# Mutations in a minibinder against the KH domain of ribonuclease Y

The target was the KH domain of ribonuclease Y from Chlorobaculum tepidum.

Target sequence: ALSVVHIQSDELKGRIIGREGRNIKAFENATGVDIIVDDTPEVVILSCFDPLRREMAKLTLQKLLVDGIIHPVAIEKAYQDAKKEI

Starting binder sequence: GPSPKVREIIRGLEAVQEHFEKGEAEAALEEIVKVLALYSKLGPEEGEEIKRLVVEVIMHAFNANDALADGDEEAFRADFARFTEAFEAFKAAA

Computed backbone of the complex, before any changes:
Amino acid sequence: ALSVVHIQSDELKGRIIGREGRNIKAFENATGVDIIVDDTPEVVILSCFDPLRREMAKLTLQKLLVDGIIHPVAIEKAYQDAKKEI
Amino acid sequence: GPSPKVREIIRGLEAVQEHFEKGEAEAALEEIVKVLALYSKLGPEEGEEIKRLVVEVIMHAFNANDALADGDEEAFRADFARFTEAFEAFKAAA
Repeated sequence: ALSVVHIQSDELKGRIIGREGRNIKAFENATGVDIIVDDTPEVVILSCFDPLRREMAKLTLQKLLVDGIIHPVAIEKAYQDAKKEI
Repeated sequence: GPSPKVREIIRGLEAVQEHFEKGEAEAALEEIVKVLALYSKLGPEEGEEIKRLVVEVIMHAFNANDALADGDEEAFRADFARFTEAFEAFKAAA
């Protein structure tokens, strides 16, 4: 099952992917949810069979998008913060 | 002059810069983590421009650190230059 996450700027897609895909891998490792970044304007897609994991990943990603600091360190912190809210 | 919180961020970034100059990737990362924590405590009183500039410095710091840790000297020099440029712009605005 898929969840669509809207982003303000396609510029953020490069930050989400990161150097050699490190950020996308860190996100997937932390959340257990696949993140799909393609050419579709102003969206990224979260893919996982578990709706609770998808909602956690969505909240994590939304927190990262607020300030645009996306790195494995920031991803882990955002994930832990999201867990506290749910 | 800059607020106490912004001054503390500047000191942390100076430590990052020093570690980059010494080639100390792990120590630099520890300082970047501290700067990220300080950034998260900035409130709206600091203004959007200052916060945006700090974000740019932090992102360039992470990029430079990753390149340094990888032993990619060419990428590190490029990213460290971008970090330095962003840091000077931040200090000038603060």

All structures and effects on binding came from computed predictions rather than measurements.

## The target-facing side of binder helices 2 and 3

The first mutant combined Val55Ala and Phe62Trp in helix 3 of the starting binder, the initial template. Val55 lay against target Asp67 and Ile69, and Phe62 against target His71 and Val73. With both mutations in place, the binder was predicted to hold the target about as before, and the template was retained. Both positions kept their partners, and Trp62 added packing on target Ile69 and a hydrogen bond to His71. A larger aromatic ring apparently fitted, although the two mutations may have offset each other.

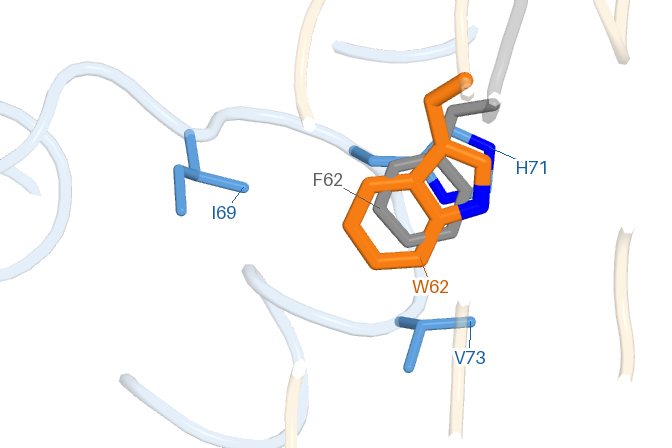
Phe62Trp with target Ile69, His71 and Val73, showing the old side chain in gray, the new one in orange and target residues in blue. The close-ups each come from a single predicted structure, whose polar contacts are dashed; the text counts only contacts that most of the models share.

Phe62Asp replaced the same ring, which rested on target His71 and Val73, with a short carboxylate. Predicted affinity fell sharply. The mutant could not be placed reliably on the target, probably because aspartate offers little nonpolar surface and is costly to bury.

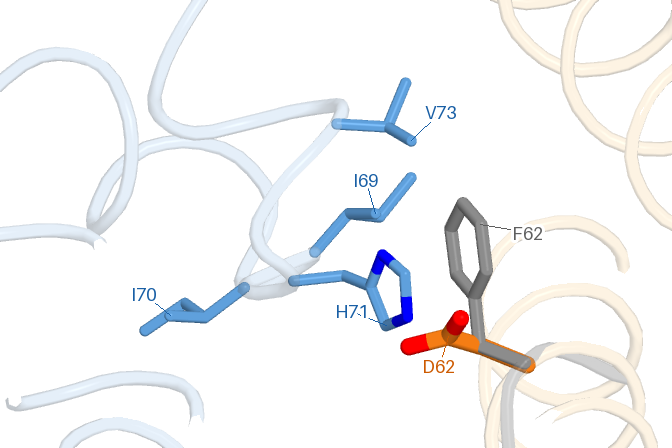
Phe62Asp, overlaid on the template's pose, with target Ile69, Ile70, His71 and Val73.

Ala67Thr and Asp70Ser lay farther along helix 3, where Ala67 grazed target Arg19 and Asp70 formed a salt bridge with target Arg22. According to the prediction, the pair probably left recognition intact, and it was not carried forward. Thr67 still only grazed Arg19, and Ser70 had no stable partner. Binder Phe62 gained packing on target Ile69 and binder Asn63 on target Arg19, while binder Arg82 came near that like-charged arginine. The added packing may have balanced the lost bridge.

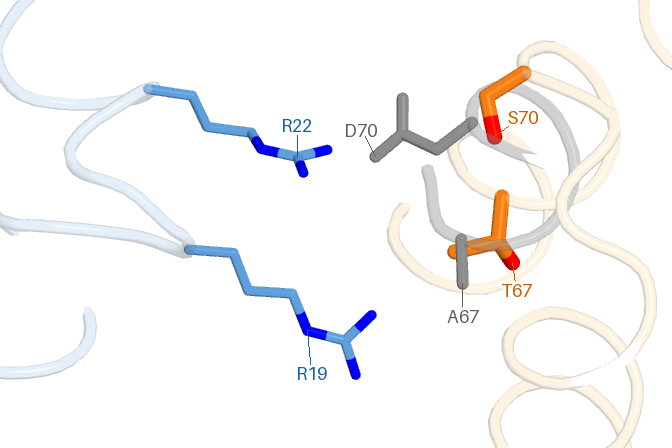
Asp70Ser and Ala67Thr with target Arg19 and Arg22.

Asn63Asp put a negative charge on a helix 3 residue that had no consistent target contact. The change seemed to do little for predicted binding and was not kept. Asp63 merely brushed target Arg19, presumably too lightly to form a useful ion pair.

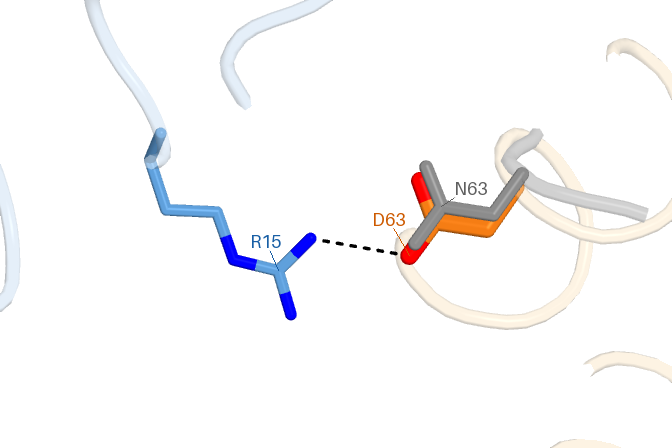
Asn63Asp with target Arg15.

Tyr39Met in helix 2 and Val55Tyr in helix 3 altered two residues that both rested against target Asp67 and Ile69. Once they were introduced, the binder was predicted to bind more loosely. No dependable binding arrangement emerged. Loss of the ring at position 39 or crowding at position 55 could have been responsible, but neither mutation was tested alone.

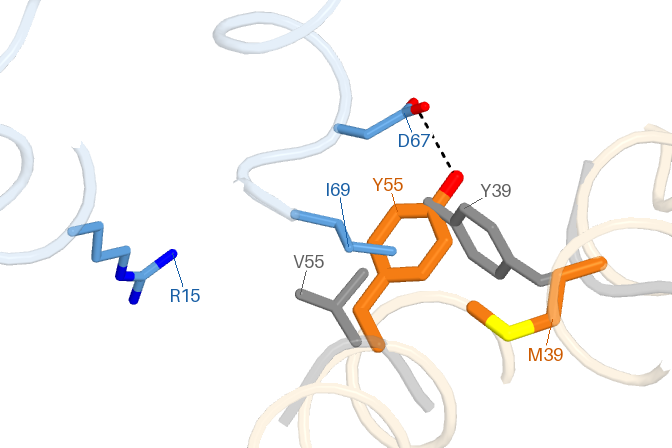
Val55Tyr and Tyr39Met with target Arg15, Asp67 and Ile69.

Phe62His and Asp66Asn changed two partners of target His71: Phe62 packed against it and Val73, while Asp66 hydrogen-bonded to it. Computed affinity dropped steeply, and the mutant had no well-defined position on the target. Histidine is smaller and more polar than phenylalanine and may have packed poorly, although removing the charge at position 66 could also have contributed.

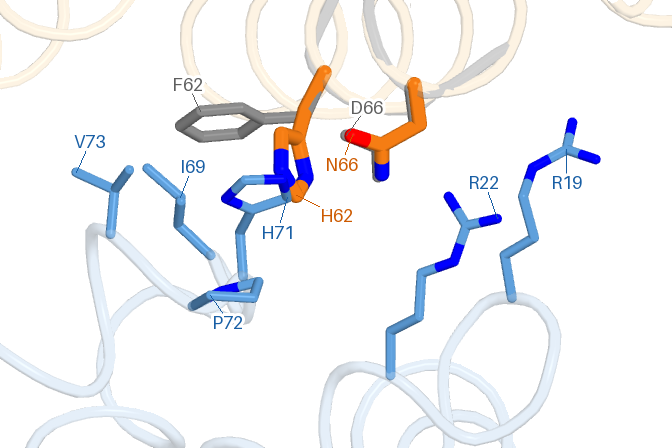
Phe62His and Asp66Asn, overlaid on the template's pose, with target Arg19, Arg22, Ile69, His71, Pro72 and Val73.

Asn63Glu placed a longer acid where the template's asparagine lacked a steady partner. As modelled, it probably left recognition unchanged, and the template stood. Glu63 made only glancing contact with target Arg19, as aspartate had, suggesting that this position was poorly placed for a salt bridge.

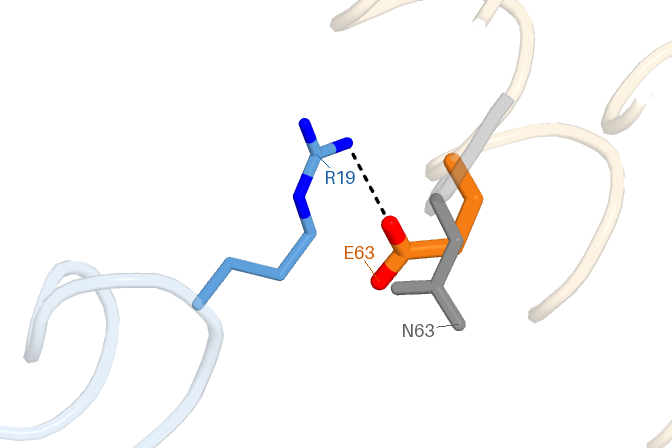
Asn63Glu with target Arg19.

Glu56Asp shortened the helix 3 residue that formed a salt bridge with target Arg15. The change appeared to make little difference to predicted binding, and Glu56 was retained. Asp56 scarcely reached the arginine, which implied that the bridge contributed little in this template, as is common for ion pairs exposed to water.

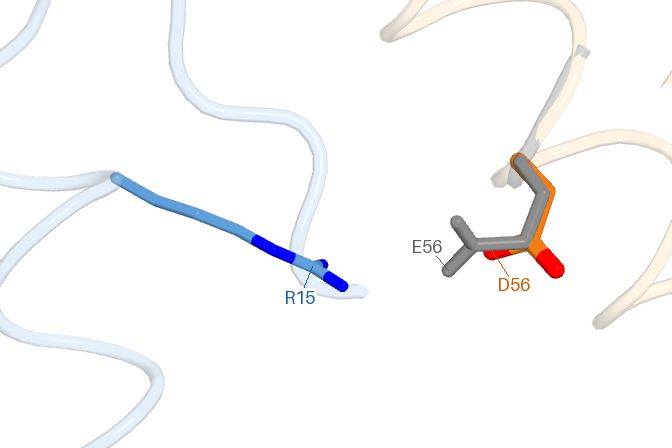
Glu56Asp with target Arg15.

Phe62Asn exchanged the ring lying on target His71 and Val73 for a small neutral amide. With this mutation, the binder was expected to bind far more loosely, and no credible complex was obtained. Because asparagine fared much like aspartate, the loss of a large hydrophobic side chain was a likelier explanation than charge alone.

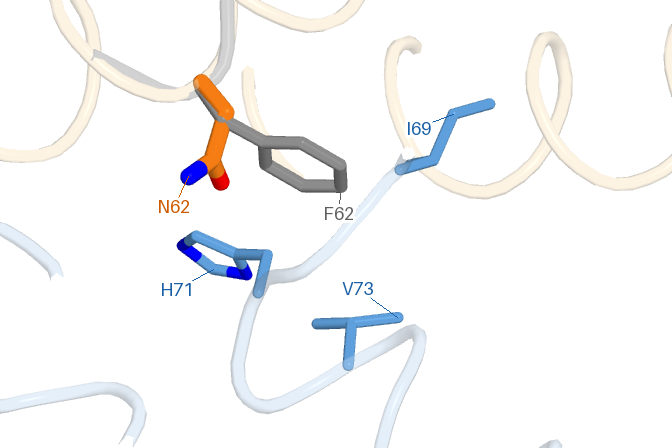
Phe62Asn, overlaid on the template's pose, with target Ile69, His71 and Val73.

Val33Leu was paired with Phe62His. Val33, in helix 2, lightly touched target Val73, which Phe62 covered along with His71. Predicted affinity was far down, and the binder's placement was uncertain. The effect of Leu33 could not be separated, but the two His62 mutants together suggested that a small polar ring was a poor substitute for phenylalanine.

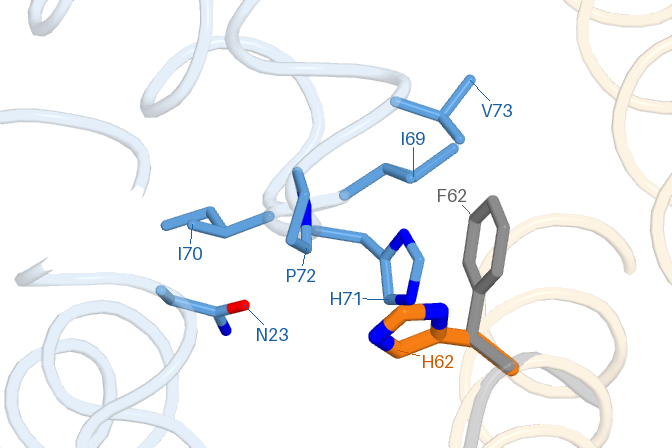
Phe62His, overlaid on the template's pose, with target Asn23, Ile69, Ile70, His71, Pro72 and Val73.

## Binder position 59 and the target's Ile69–Ile70 loop

Met59Gln put an amide in place of the helix 3 methionine that lay against target Ile69 and Ile70. According to the prediction, it probably enhanced recognition, and this mutant became the template. Gln59 packed against target Arg15 and hydrogen-bonded to the backbone of target Ile70. Binder Phe62 also gained packing on target Ile69, and binder Asp70 on target Arg19. Loops often leave backbone groups unpaired, and glutamine plausibly satisfied one while keeping roughly the reach of methionine.

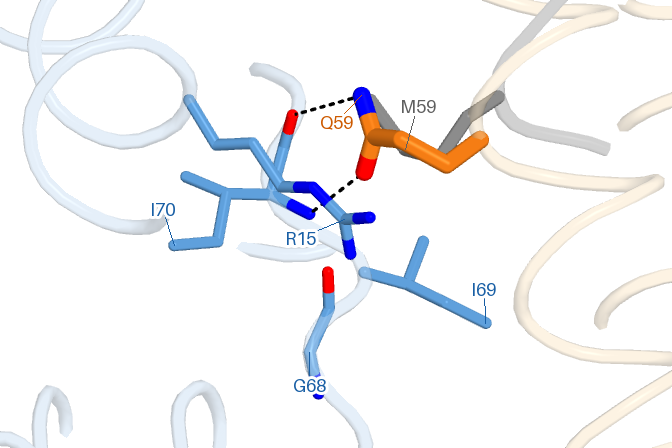
Met59Gln with target Arg15, Gly68, Ile69 and Ile70.

Gln59Trp then replaced that glutamine, the partner of target Arg15 and Ile70, with a bulky ring. The change seemed to hurt predicted binding, so Gln59 stayed. Trp59 still lay on Arg15 but lacked the backbone hydrogen bond. Binder Val33 lost the packing it had in this template on target Val73, and binder Asp70 was no longer near target Glu20. Since both methionine and tryptophan trailed glutamine, the hydrogen bond probably mattered more than hydrophobic bulk.

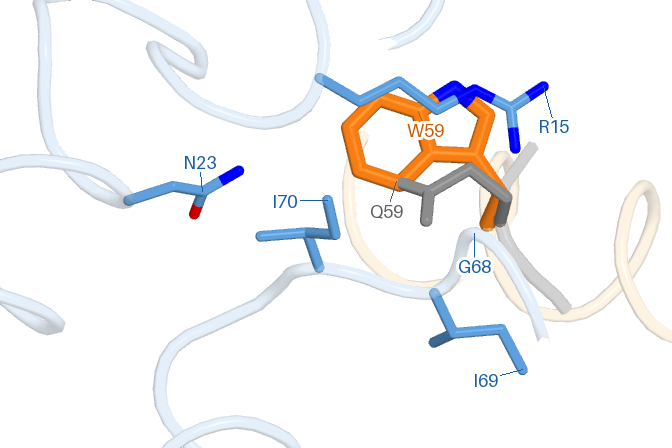
Gln59Trp with target Arg15, Asn23, Gly68, Ile69 and Ile70.

## Contacts around target His71, Arg19 and Arg22

Asp66Glu and Ala67Trp enlarged adjacent helix 3 residues, of which Asp66 hydrogen-bonded to target His71 and Ala67 skimmed target Arg19. Once both were made, the binder was predicted to hold the target far more loosely. Glu66 traded His71 for a salt bridge and a backbone hydrogen bond with Arg19, and Trp67 packed on the same arginine. Binder Asp70 lost its packing on Arg19 and its proximity to target Glu20, and binder loop residue Asp72 lost its salt bridge to Arg19. The new contacts apparently displaced a more valuable arrangement.

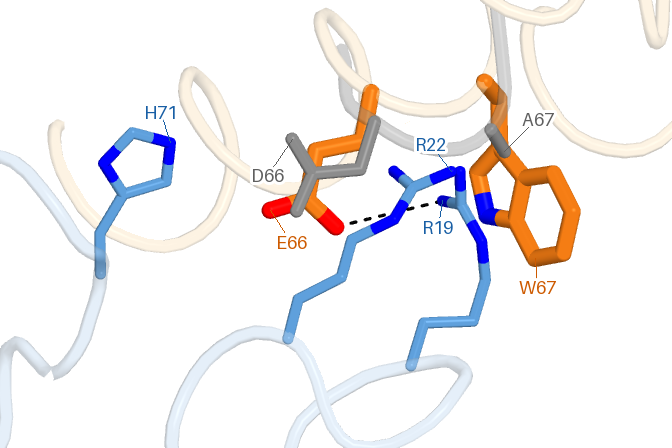
Asp66Glu and Ala67Trp with target Arg19, Arg22 and His71.

Val33Phe enlarged the helix 2 residue resting on target Val73, while Asp66Ala removed the group that hydrogen-bonded to target His71. Computed affinity declined greatly, and no reliable bound structure was found. The phenylalanine may have crowded the interface. Every mutant lacking Asp66 also fared much worse, which pointed to a role for its hydrogen bond, although each carried a second mutation.

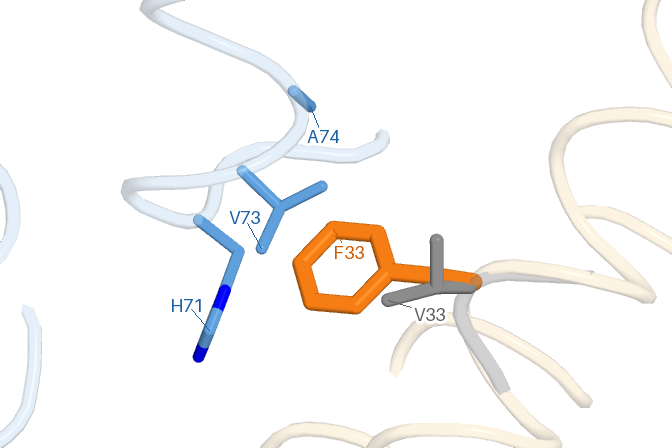
Val33Phe, overlaid on the template's pose, with target His71, Val73 and Ala74.

Ile58Val and Asp70Ile both lay in helix 3. Ile58 contacted target Ile69, while Asp70 packed on target Arg19, formed salt bridges with Arg19 and Arg22, and sat near the like-charged Glu20. As modelled, the pair probably impaired recognition severely. Val58 still met Ile69, but Ile70 hardly reached Arg22. Also lost were binder Val33's packing on target Val73, binder Tyr39's hydrogen bond to target Asp67 and binder Asp72's bridge to Arg19. That arginine instead paired with binder Asp79, close to binder Arg82. A hydrophobic residue likely suited this charged patch poorly, though serine had been tolerated in the earlier template and Val58 may have shared the blame.

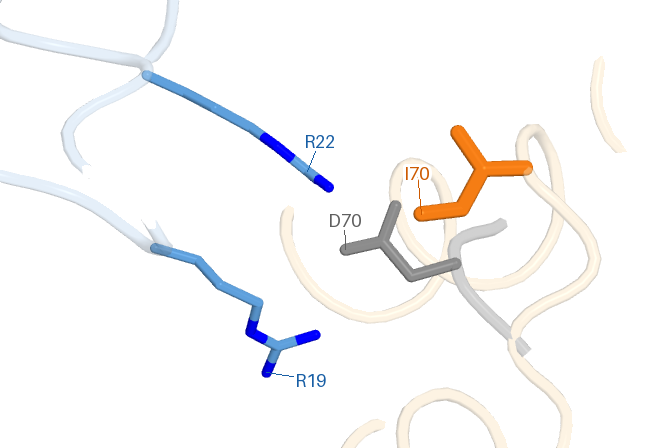
Asp70Ile with target Arg19 and Arg22.

## Packing around target Ile69 and the flanking sites

Val55Gly and Ile58Met altered two helix 3 residues that lay on target Ile69, with Val55 also contacting target Asp67. The changes seemed to help predicted binding, and both joined Gln59 in the template. Gly55 only grazed its former partners, Met58 kept the Ile69 contact, and binder Leu36 lost its own. These contacts did not explain the gain. Extra room at position 55 would fit the alanine and tyrosine mutants, but that position was never changed alone.

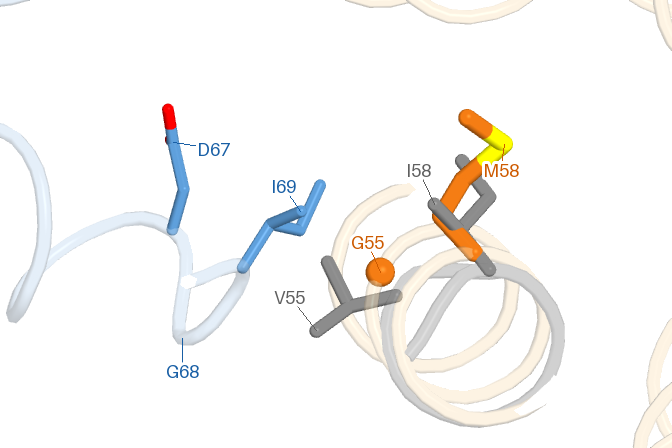
Val55Gly and Ile58Met with target Asp67, Gly68 and Ile69.

Leu36Asn and Met58Phe changed the helix 2 leucine lying on target Ala74 and the methionine lying on target Ile69. With these mutations, the binder was expected to bind much more weakly. Asn36 only brushed Ile69, Phe58 packed against it, and binder Tyr39 lost both its hydrogen bond and its packing with target Asp67. A polar amide in this hydrophobic cluster, a rigid ring beside it, or both may have shifted helix 2.

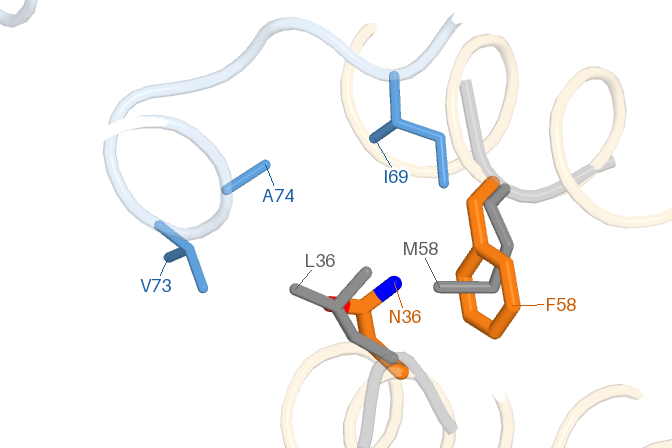
Leu36Asn and Met58Phe with target Ile69, Val73 and Ala74.

Ala37Glu added an acid at a helix 2 position without a steady target contact, and Met58Ile restored the original residue against target Ile69. Predicted affinity went up, and this mutant became the template. Glu37 found no lasting partner on the target, Ile58 packed on Ile69, and binder Leu36 regained its Ile69 contact. Isoleucine may have fitted better than methionine alongside Gly55, although an indirect contribution from Glu37 could not be excluded.

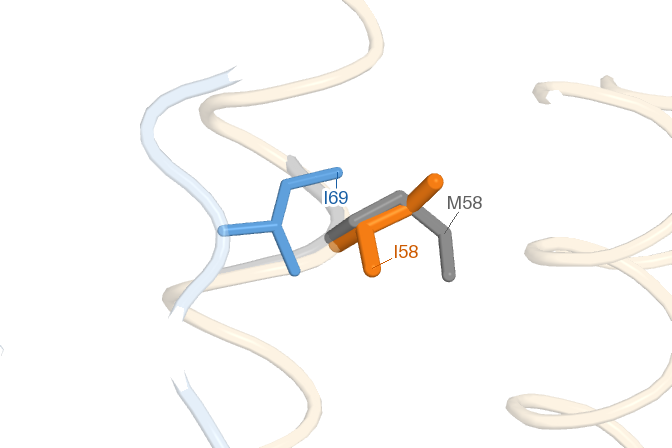
Met58Ile with target Ile69.

Ser40Trp in helix 2 was combined with Asp70Gln. Ser40 skimmed target Lys77, while Asp70 bridged target Arg19 and Arg22 near Glu20. According to the prediction, the pair probably impaired recognition, and it was not kept. Trp40 packed on target Ala74 and Lys77, but binder Leu36 lost Ala74 and binder Phe62 lost target Val73. Gln70 made a hydrogen bond to Arg19 in place of the salt bridges. Tryptophan may have wedged the existing packing apart, and the missing charge may have added to the cost.

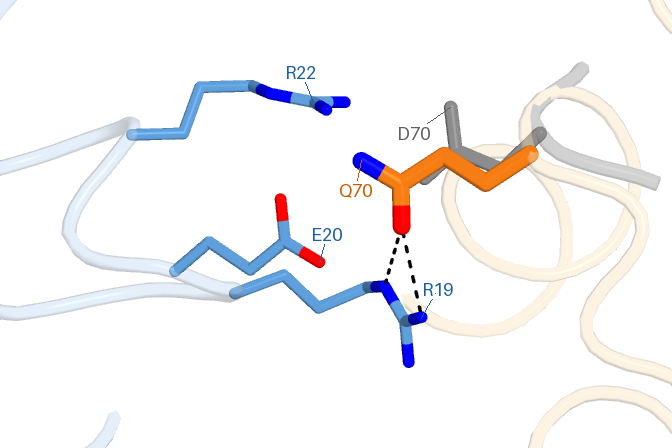
Asp70Gln with target Arg19, Glu20 and Arg22.

## The whole interface

The best design carried Ala37Glu, Val55Gly and Met59Gln. Its interface was modelled with confidence, and its predicted binding was far better than that of the starting binder.

Final binder sequence: GPSPKVREIIRGLEAVQEHFEKGEAEAALEEIVKVLELYSKLGPEEGEEIKRLVGEVIQHAFNANDALADGDEEAFRADFARFTEAFEAFKAAA

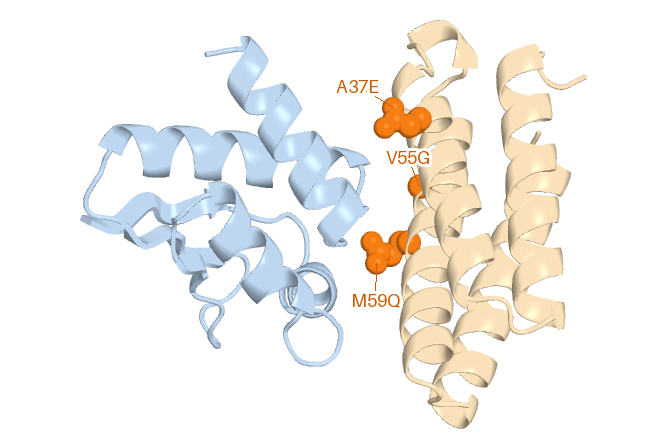
The final complex, with the target in pale blue, the binder in pale orange and the side chains that differ from the start as orange spheres.

The predictions favored hydrophobic cover over target Ile69, Val73 and Ala74, supplied by binder Val33, Leu36, Tyr39, Ile58 and Phe62. The clearest requirement was a large hydrophobic aromatic residue at position 62, where phenylalanine served and tryptophan appeared acceptable. Position 55 seemed to prefer a small residue, although that evidence came only from double mutants.

Around this cluster, the predictions favored well-placed hydrogen bonds: binder Gln59 to the backbone of target Ile70, binder Asp66 to target His71, and binder Tyr39 to target Asp67. Only Gln59 was supported by single mutations. Binder Asp70 and Asp72 complemented the target's basic patch at Arg19 and Arg22, though Asp70 had seemed dispensable in the starting binder. The bridge from binder Glu56 to target Arg15 mattered little, and acids at binder position 63 added nothing evident.

The predictions argued against small or polar residues at binder position 62 and against trading Gln59 for a hydrophobic side chain. Less directly, they disfavored replacing Asp66, putting a polar residue at position 36 or a hydrophobic one at 70, and adding bulky rings at the expense of existing contacts.